# Mutations in a nanobody designed against a nucleotidyltransferase family protein

The target was a nucleotidyltransferase family protein from Eubacteriales.

Target sequence: MSRLGGVILAAGLSSRMKQFKPLMMIDGKSMIRHVIDLMCGAGAETIVVVTGHNRARIEAHLADAGVLFAFNPDYAHTQQLESLRIGLSALHGHADRILISPADVPLVSPQTVRDLLALSGDFVRPMYHAEAGHPVILDASFIPMLMTYDGPGGLRGAVESSGCILTELDVADRGTVLDNDTPEDFERLRRFFACSNAESER

Starting nanobody, numbered sequentially along the chain: QVQLVESGGGLVQAGGSLRLSCAASGFTISEYSMAWYRQAPGKEREWVAAIDPPTGLTKYADSVKGRFTISRDNAKNTVYLQMNSLKPEDTAVYYCYVSIYDKYWGQGTQVTVSA

All structures were predicted, and the binding outcomes were computed from their interfaces rather than measured.

## 1. Arginine in place of Lys59

The binder's Lys59, in CDR2, rested against the target's Phe142 and Pro144. The predicted effect of arginine on affinity was strongly detrimental. The variant could not be placed reliably on the target. Arginine preserves the positive charge, so its bulkier tip may have been the difficulty in this background.

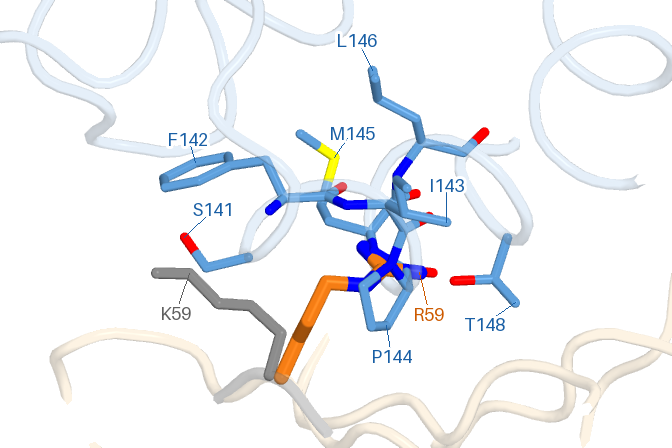
Arginine in place of Lys59, overlaid on the earlier pose near target residues Ser141 to Leu146 and Thr148, with the old side chain gray, the new one orange and the target blue. Throughout, dashed lines are the polar contacts of just the one model drawn; only those that persist from model to model count as bonds in the text.

## 2. Lysine in place of Asp52

Asp52 of CDR2 touched the target's Ile143 and Pro144. With lysine there, the modelled grip loosened greatly, and no dependable binding arrangement emerged. A long, positive side chain may have been hard to accommodate against this nonpolar stretch of helix.

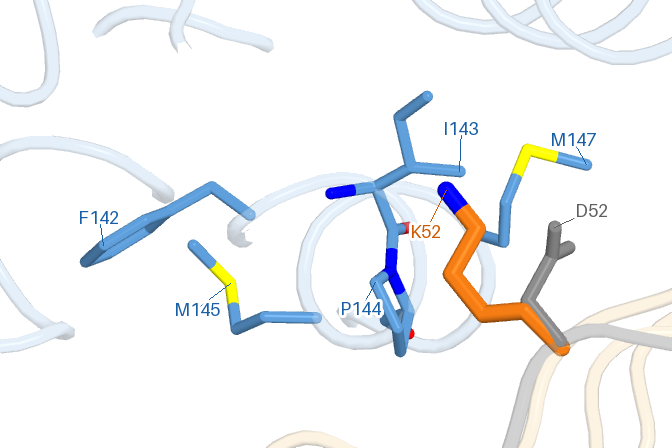
Lysine in place of Asp52, overlaid on the earlier pose beside target residues Phe142 to Met145 and Met147.

## 3. Lysine in place of Tyr97

Tyr97 of CDR3 lay against the target's Thr148 and Asp150. The lysine variant was predicted to fall far short of the best design so far, and its position on the target was uncertain. Although lysine could in principle pair with Asp150, the broad tyrosine ring probably mattered more.

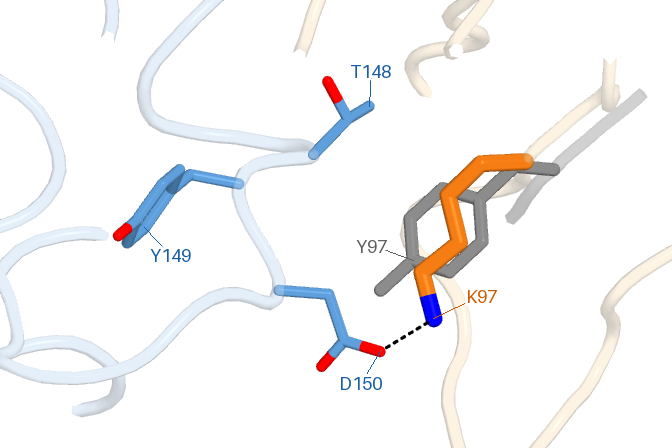
Lysine in place of Tyr97, with target residues Thr148, Tyr149 and Asp150.

## 4. Histidine in place of Asp102

Asp102 of CDR3 had no persistent contact with the target. The histidine variant was expected to bind more strongly than the best design so far, and it was carried forward. His102 made no lasting contact either, so the contacts did not explain the gain. Removing a negative charge may have helped indirectly.

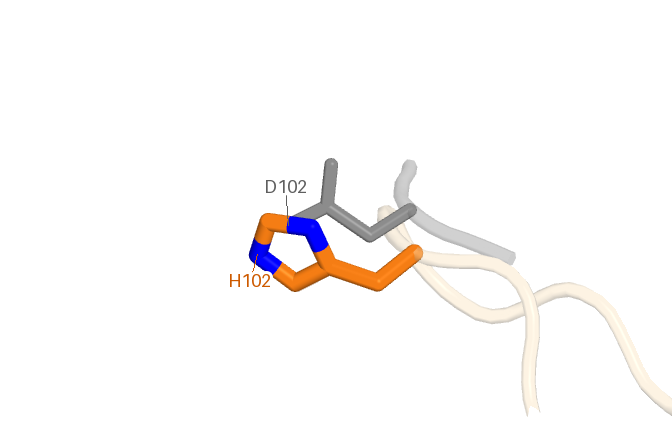
Histidine in place of Asp102, with no target residue close enough to be drawn.

## 5. Arginine in place of Lys59, with His102 present

Lys59 still lay against the target's Phe142 and Pro144 when arginine was tried in the His102 design. This variant was computed to bind much more weakly than the best design so far. Again no reliable complex was obtained, suggesting that His102 alone did not help the binder accommodate arginine.

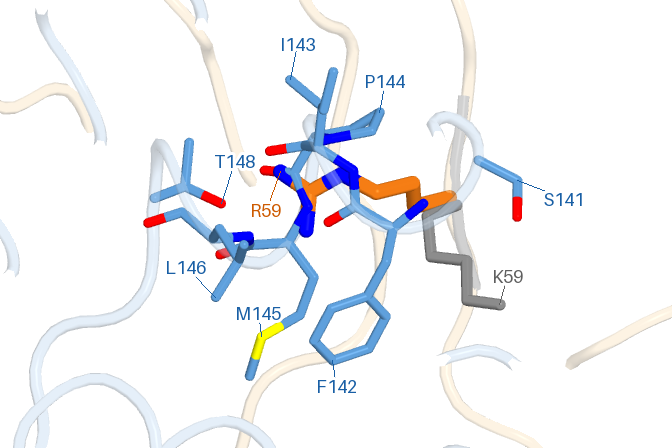
Arginine in place of Lys59, overlaid on the earlier pose near target residues Ser141 to Leu146 and Thr148.

## 6. Asparagine in place of Gly56

Gly56 of CDR2 made no regular contact with the target. Following the mutation to asparagine, predicted binding was far weaker, and the binding geometry became uncertain. No contact of Gly56 accounted for this. Glycine permits unusual backbone angles, which may have helped position its neighbours Thr55 and Leu57 against the target.

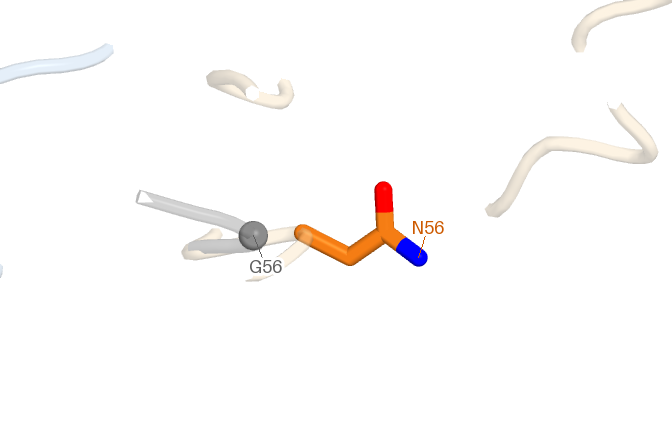
Asparagine in place of Gly56, with no target residue within drawing range.

## 7. Leucine in place of Tyr97

Leucine was substituted for the tyrosine that met the target's Thr148 and Asp150. The computed effect on affinity was severely detrimental. Leu97 touched both residues, and the binder's Trp105 gained a hydrogen bond to Asp150, but its Lys103 came close to the target's Arg85, which is also positive. That repulsion and the loss of the ring may both have contributed.

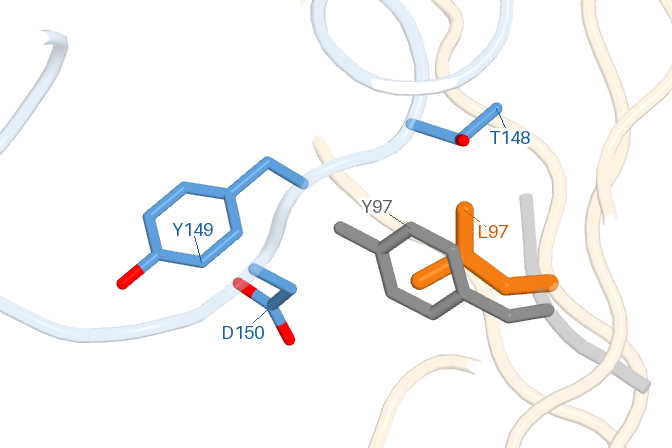
Leucine in place of Tyr97, beside target residues Thr148 to Asp150.

## 8. Glycine in place of Ala35

Ala35 of CDR1 contacted the target's Thr148. With glycine, the predicted grip slackened markedly, and the variant had no trustworthy placement. Losing the methyl group may have left a gap against the threonine or made the binder's strand less stable.

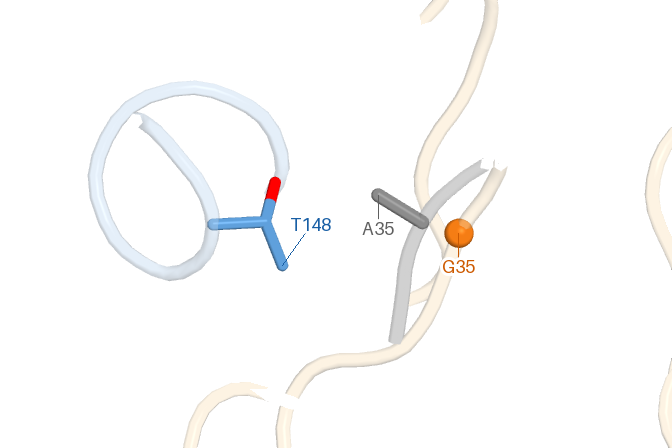
Glycine in place of Ala35, overlaid on the earlier pose with the target's Thr148.

## 9. Alanine in place of Ser33 and leucine in place of Ser99

Ser33 of CDR1 touched the target's Met147, while Ser99 of CDR3 had no consistent partner. The double variant outperformed the best design so far in predicted binding, and both mutations were kept.

Ala33 maintained the Met147 contact, and Leu99 reached the target's Arg85. Alanine plausibly suited the nonpolar methionine, while leucine could lie along the hydrocarbon portion of arginine. Because the mutations came together, neither could be credited alone.

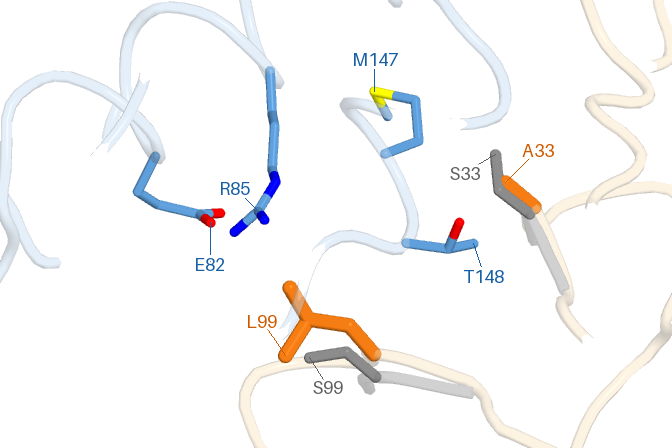
Alanine in place of Ser33 and leucine in place of Ser99, with target residues Glu82, Arg85, Met147 and Thr148.

## 10. Phenylalanine in place of Ile51 and valine in place of Leu57

In CDR2, Ile51 grazed the target's Pro144, and Leu57 rested on its Ala140 and Pro144. The variant's expected binding was about level with the best design so far, and it was not adopted.

Phe51 remained marginal to the interface. Val57 kept Pro144 but exchanged Ala140 for Ser141, and the binder's Pro54 picked up a contact with the target's His92. Either both mutations were tolerated or their effects cancelled.

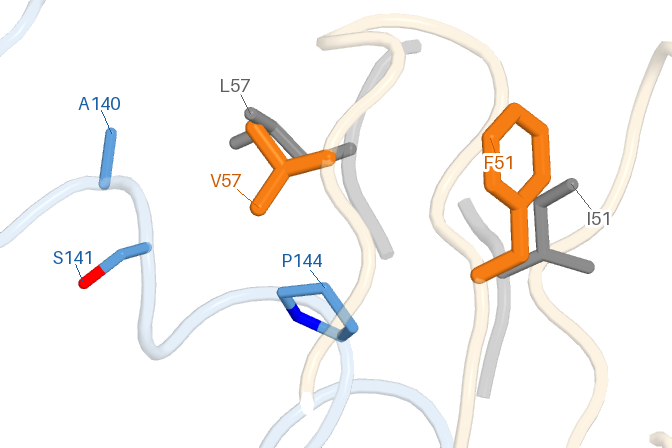
Phenylalanine in place of Ile51 and valine in place of Leu57, with target residues Ala140, Ser141 and Pro144.

## 11. Isoleucine in place of Leu57

Leu57, lying on the target's Ala140 and Pro144, was next replaced by its isomer. This variant was predicted to bind much more weakly than the best design so far. Ile57 retained both contacts and added the target's Ser141, so the contacts did not explain the loss. Branching near the backbone was not a sufficient explanation either, since valine shares that feature and had been tolerated alongside Phe51.

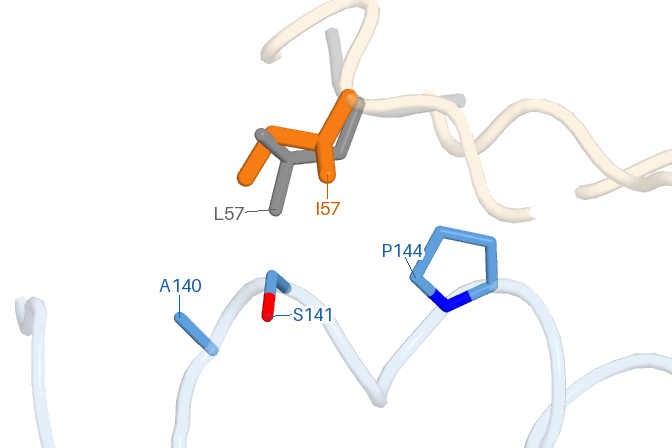
Isoleucine in place of Leu57, with target residues Ala140, Ser141 and Pro144.

## 12. Phenylalanine in place of Leu99

Leu99 lay against the target's Arg85. Following the mutation to phenylalanine, the binder was computed to bind more weakly. Phe99 lost that contact and only brushed the target's Glu82. The rigid ring apparently could not settle where leucine had, which supported a useful role for the Arg85 contact.

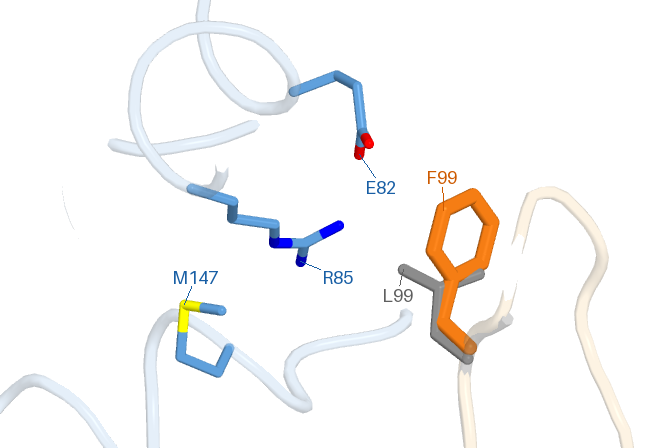
Phenylalanine in place of Leu99, with target residues Glu82, Arg85 and Met147.

## 13. Lysine in place of Ala33

Ala33 sat against the target's Met147. The predicted effect of lysine on affinity was highly unfavorable, and no convincing bound arrangement was found. A site that had accepted serine and alanine probably lacked room for a long, charged side chain.

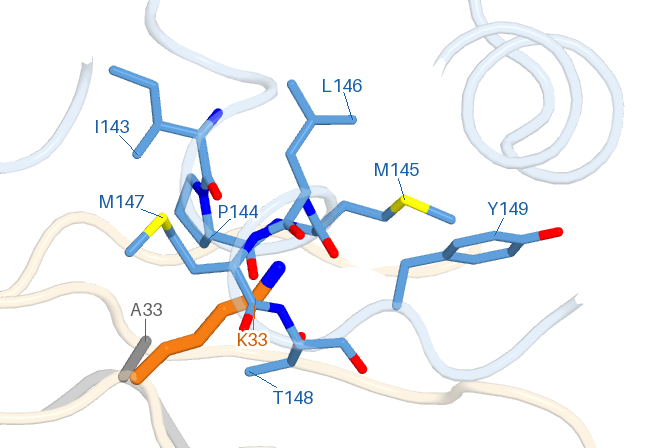
Lysine in place of Ala33, overlaid on the earlier pose beside target residues Ile143 to Tyr149.

## 14. Arginine in place of Lys59, with Ala33, Leu99 and His102 present

In this background, Lys59 touched only the target's Pro144. With arginine, the modelled grip tightened, and the variant became the best design so far.

Arg59 formed a salt bridge with the target's Asp122, hydrogen-bonded to the backbone of Ser141 and Gly163, and lay against Phe142 and Pro144. Its guanidinium group can donate several hydrogen bonds at once, which suits an acidic side chain surrounded by backbone carbonyls. The same mutation had twice been strongly unfavorable before Ala33 and Leu99 were introduced. That pair may have settled the binder into a position where arginine could reach these partners.

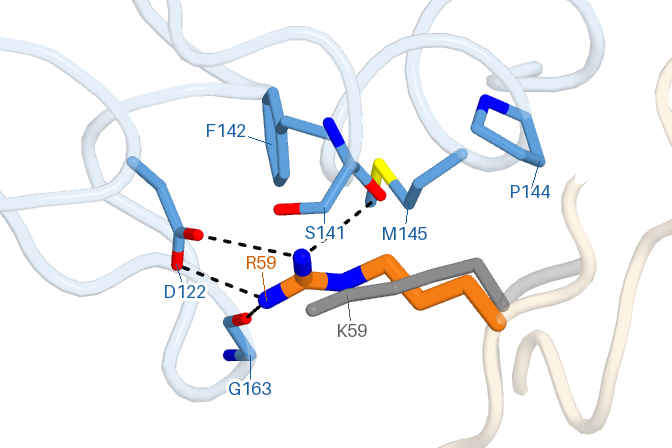
Arginine in place of Lys59, with target residues Asp122, Ser141, Phe142, Pro144, Met145 and Gly163.

## 15. Arginine in place of Ala50

Ala50 of CDR2 touched the target's Pro144 and Thr148. The arginine variant greatly underperformed the best design so far in predicted binding and could not be positioned with confidence. Those two residues lie about a helical turn apart, and a large, charged side chain between them probably obstructed close approach.

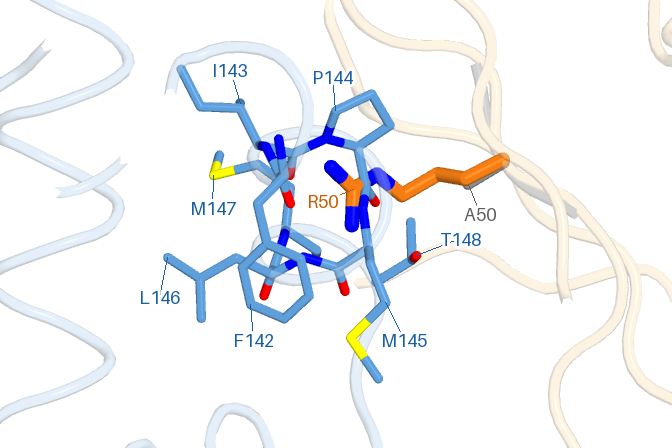
Arginine in place of Ala50, overlaid on the earlier pose beside target residues Phe142 to Thr148.

## 16. Histidine in place of Tyr97

Tyr97 still contacted the target's Thr148 and Asp150. The histidine variant was expected to bind far more weakly than the best design so far, and its placement was unreliable. Taken with lysine and leucine, this suggested that the site needed tyrosine's particular size and shape, which a smaller, more polar ring could not supply.

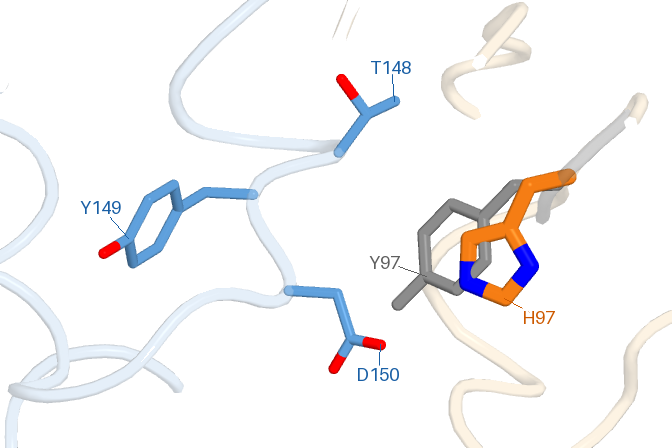
Histidine in place of Tyr97, overlaid on the earlier pose with target residues Thr148 to Asp150.

## 17. Serine in place of Met34 and glutamine in place of Arg59

Met34 of CDR1 only skimmed the target's Thr148, whereas Arg59 engaged its Asp122, Ser141, Gly163, Phe142 and Pro144. The double variant was computed to bind much more weakly than the best design so far.

Ser34 remained peripheral. Gln59 touched the target's Phe142, Pro144 and Met145 and hydrogen-bonded to the Met145 backbone, but the salt bridge and both earlier hydrogen bonds were gone. Their loss was a plausible cause, although removing Met34, which usually points into a nanobody's core, may also have contributed.

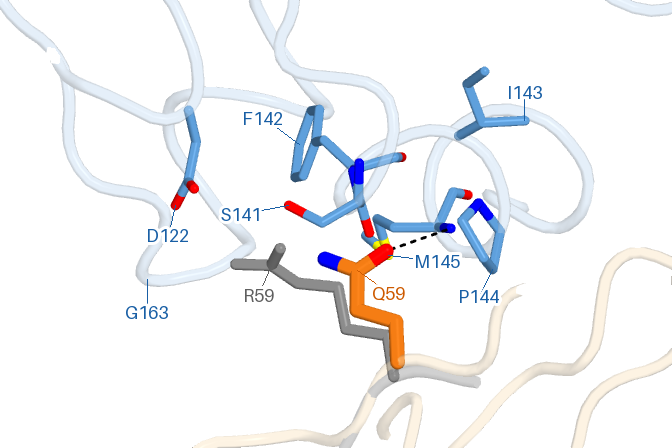
Glutamine in place of Arg59, with target residues Asp122, Ser141 to Met145 and Gly163.

## 18. Valine in place of Asp52 and isoleucine in place of Arg59

Asp52 now touched only the target's Pro144, while Arg59 held its salt bridge to Asp122 and its two backbone partners. Following both mutations, predicted binding was far weaker, and no credible complex emerged. Isoleucine could form none of arginine's side-chain polar bonds, but the effect of valine could not be separated from that loss.

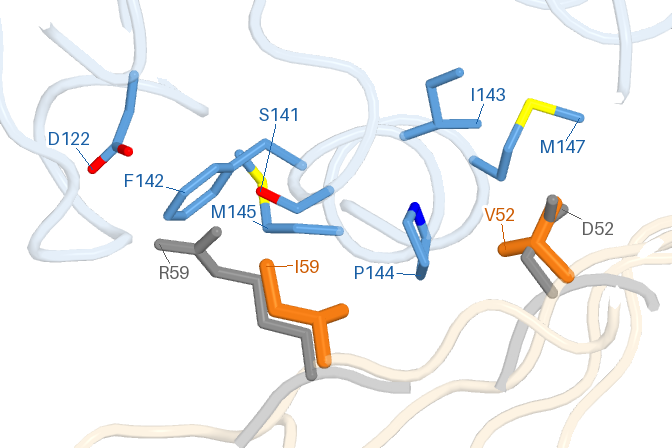
Valine in place of Asp52 and isoleucine in place of Arg59, with target residues Asp122, Ser141 to Met145 and Met147.

## The best design and what the target favors

The best design overall was variant 14, carrying Ala33, Arg59, Leu99 and His102. Its interface was modelled with confidence, and it was predicted to bind far more strongly than the starting nanobody.

Final sequence: QVQLVESGGGLVQAGGSLRLSCAASGFTISEYAMAWYRQAPGKEREWVAAIDPPTGLTRYADSVKGRFTISRDNAKNTVYLQMNSLKPEDTAVYYCYVLIYHKYWGQGTQVTVSA

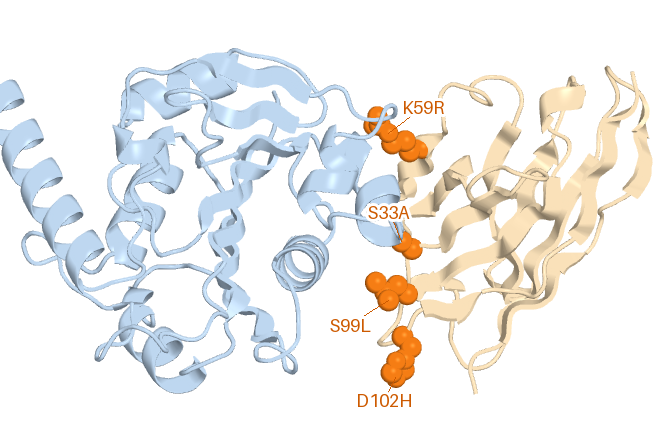
The final complex, with the target pale blue, the binder pale orange and the side chains that differ from the start shown as orange spheres.

The interface centred on the target's helical residues between Ala140 and Thr148. Facing Pro144, Met147 and Thr148, the predictions favored small side chains, with alanine at binder positions 33, 35 and 50. At the target's Thr148 and Asp150 they favored Tyr97 over every replacement tried. The binder's Tyr37, Trp47, Lys103 and Trp105 also engaged these residues, Lys103 through a salt bridge to Asp150, but were never varied.

Away from this centre, the predictions favored leucine at binder position 99 against the target's Arg85, and arginine at 59 against its Asp122 and nearby backbone, though arginine helped only once Ala33 and Leu99 were present. They also preferred histidine to aspartate at 102, without a direct contact, and supported keeping Asp52, Gly56 and Leu57. They disfavored long, positive side chains at binder positions 33, 50 and 52, glycine at 35, isoleucine at 57 and phenylalanine at 99.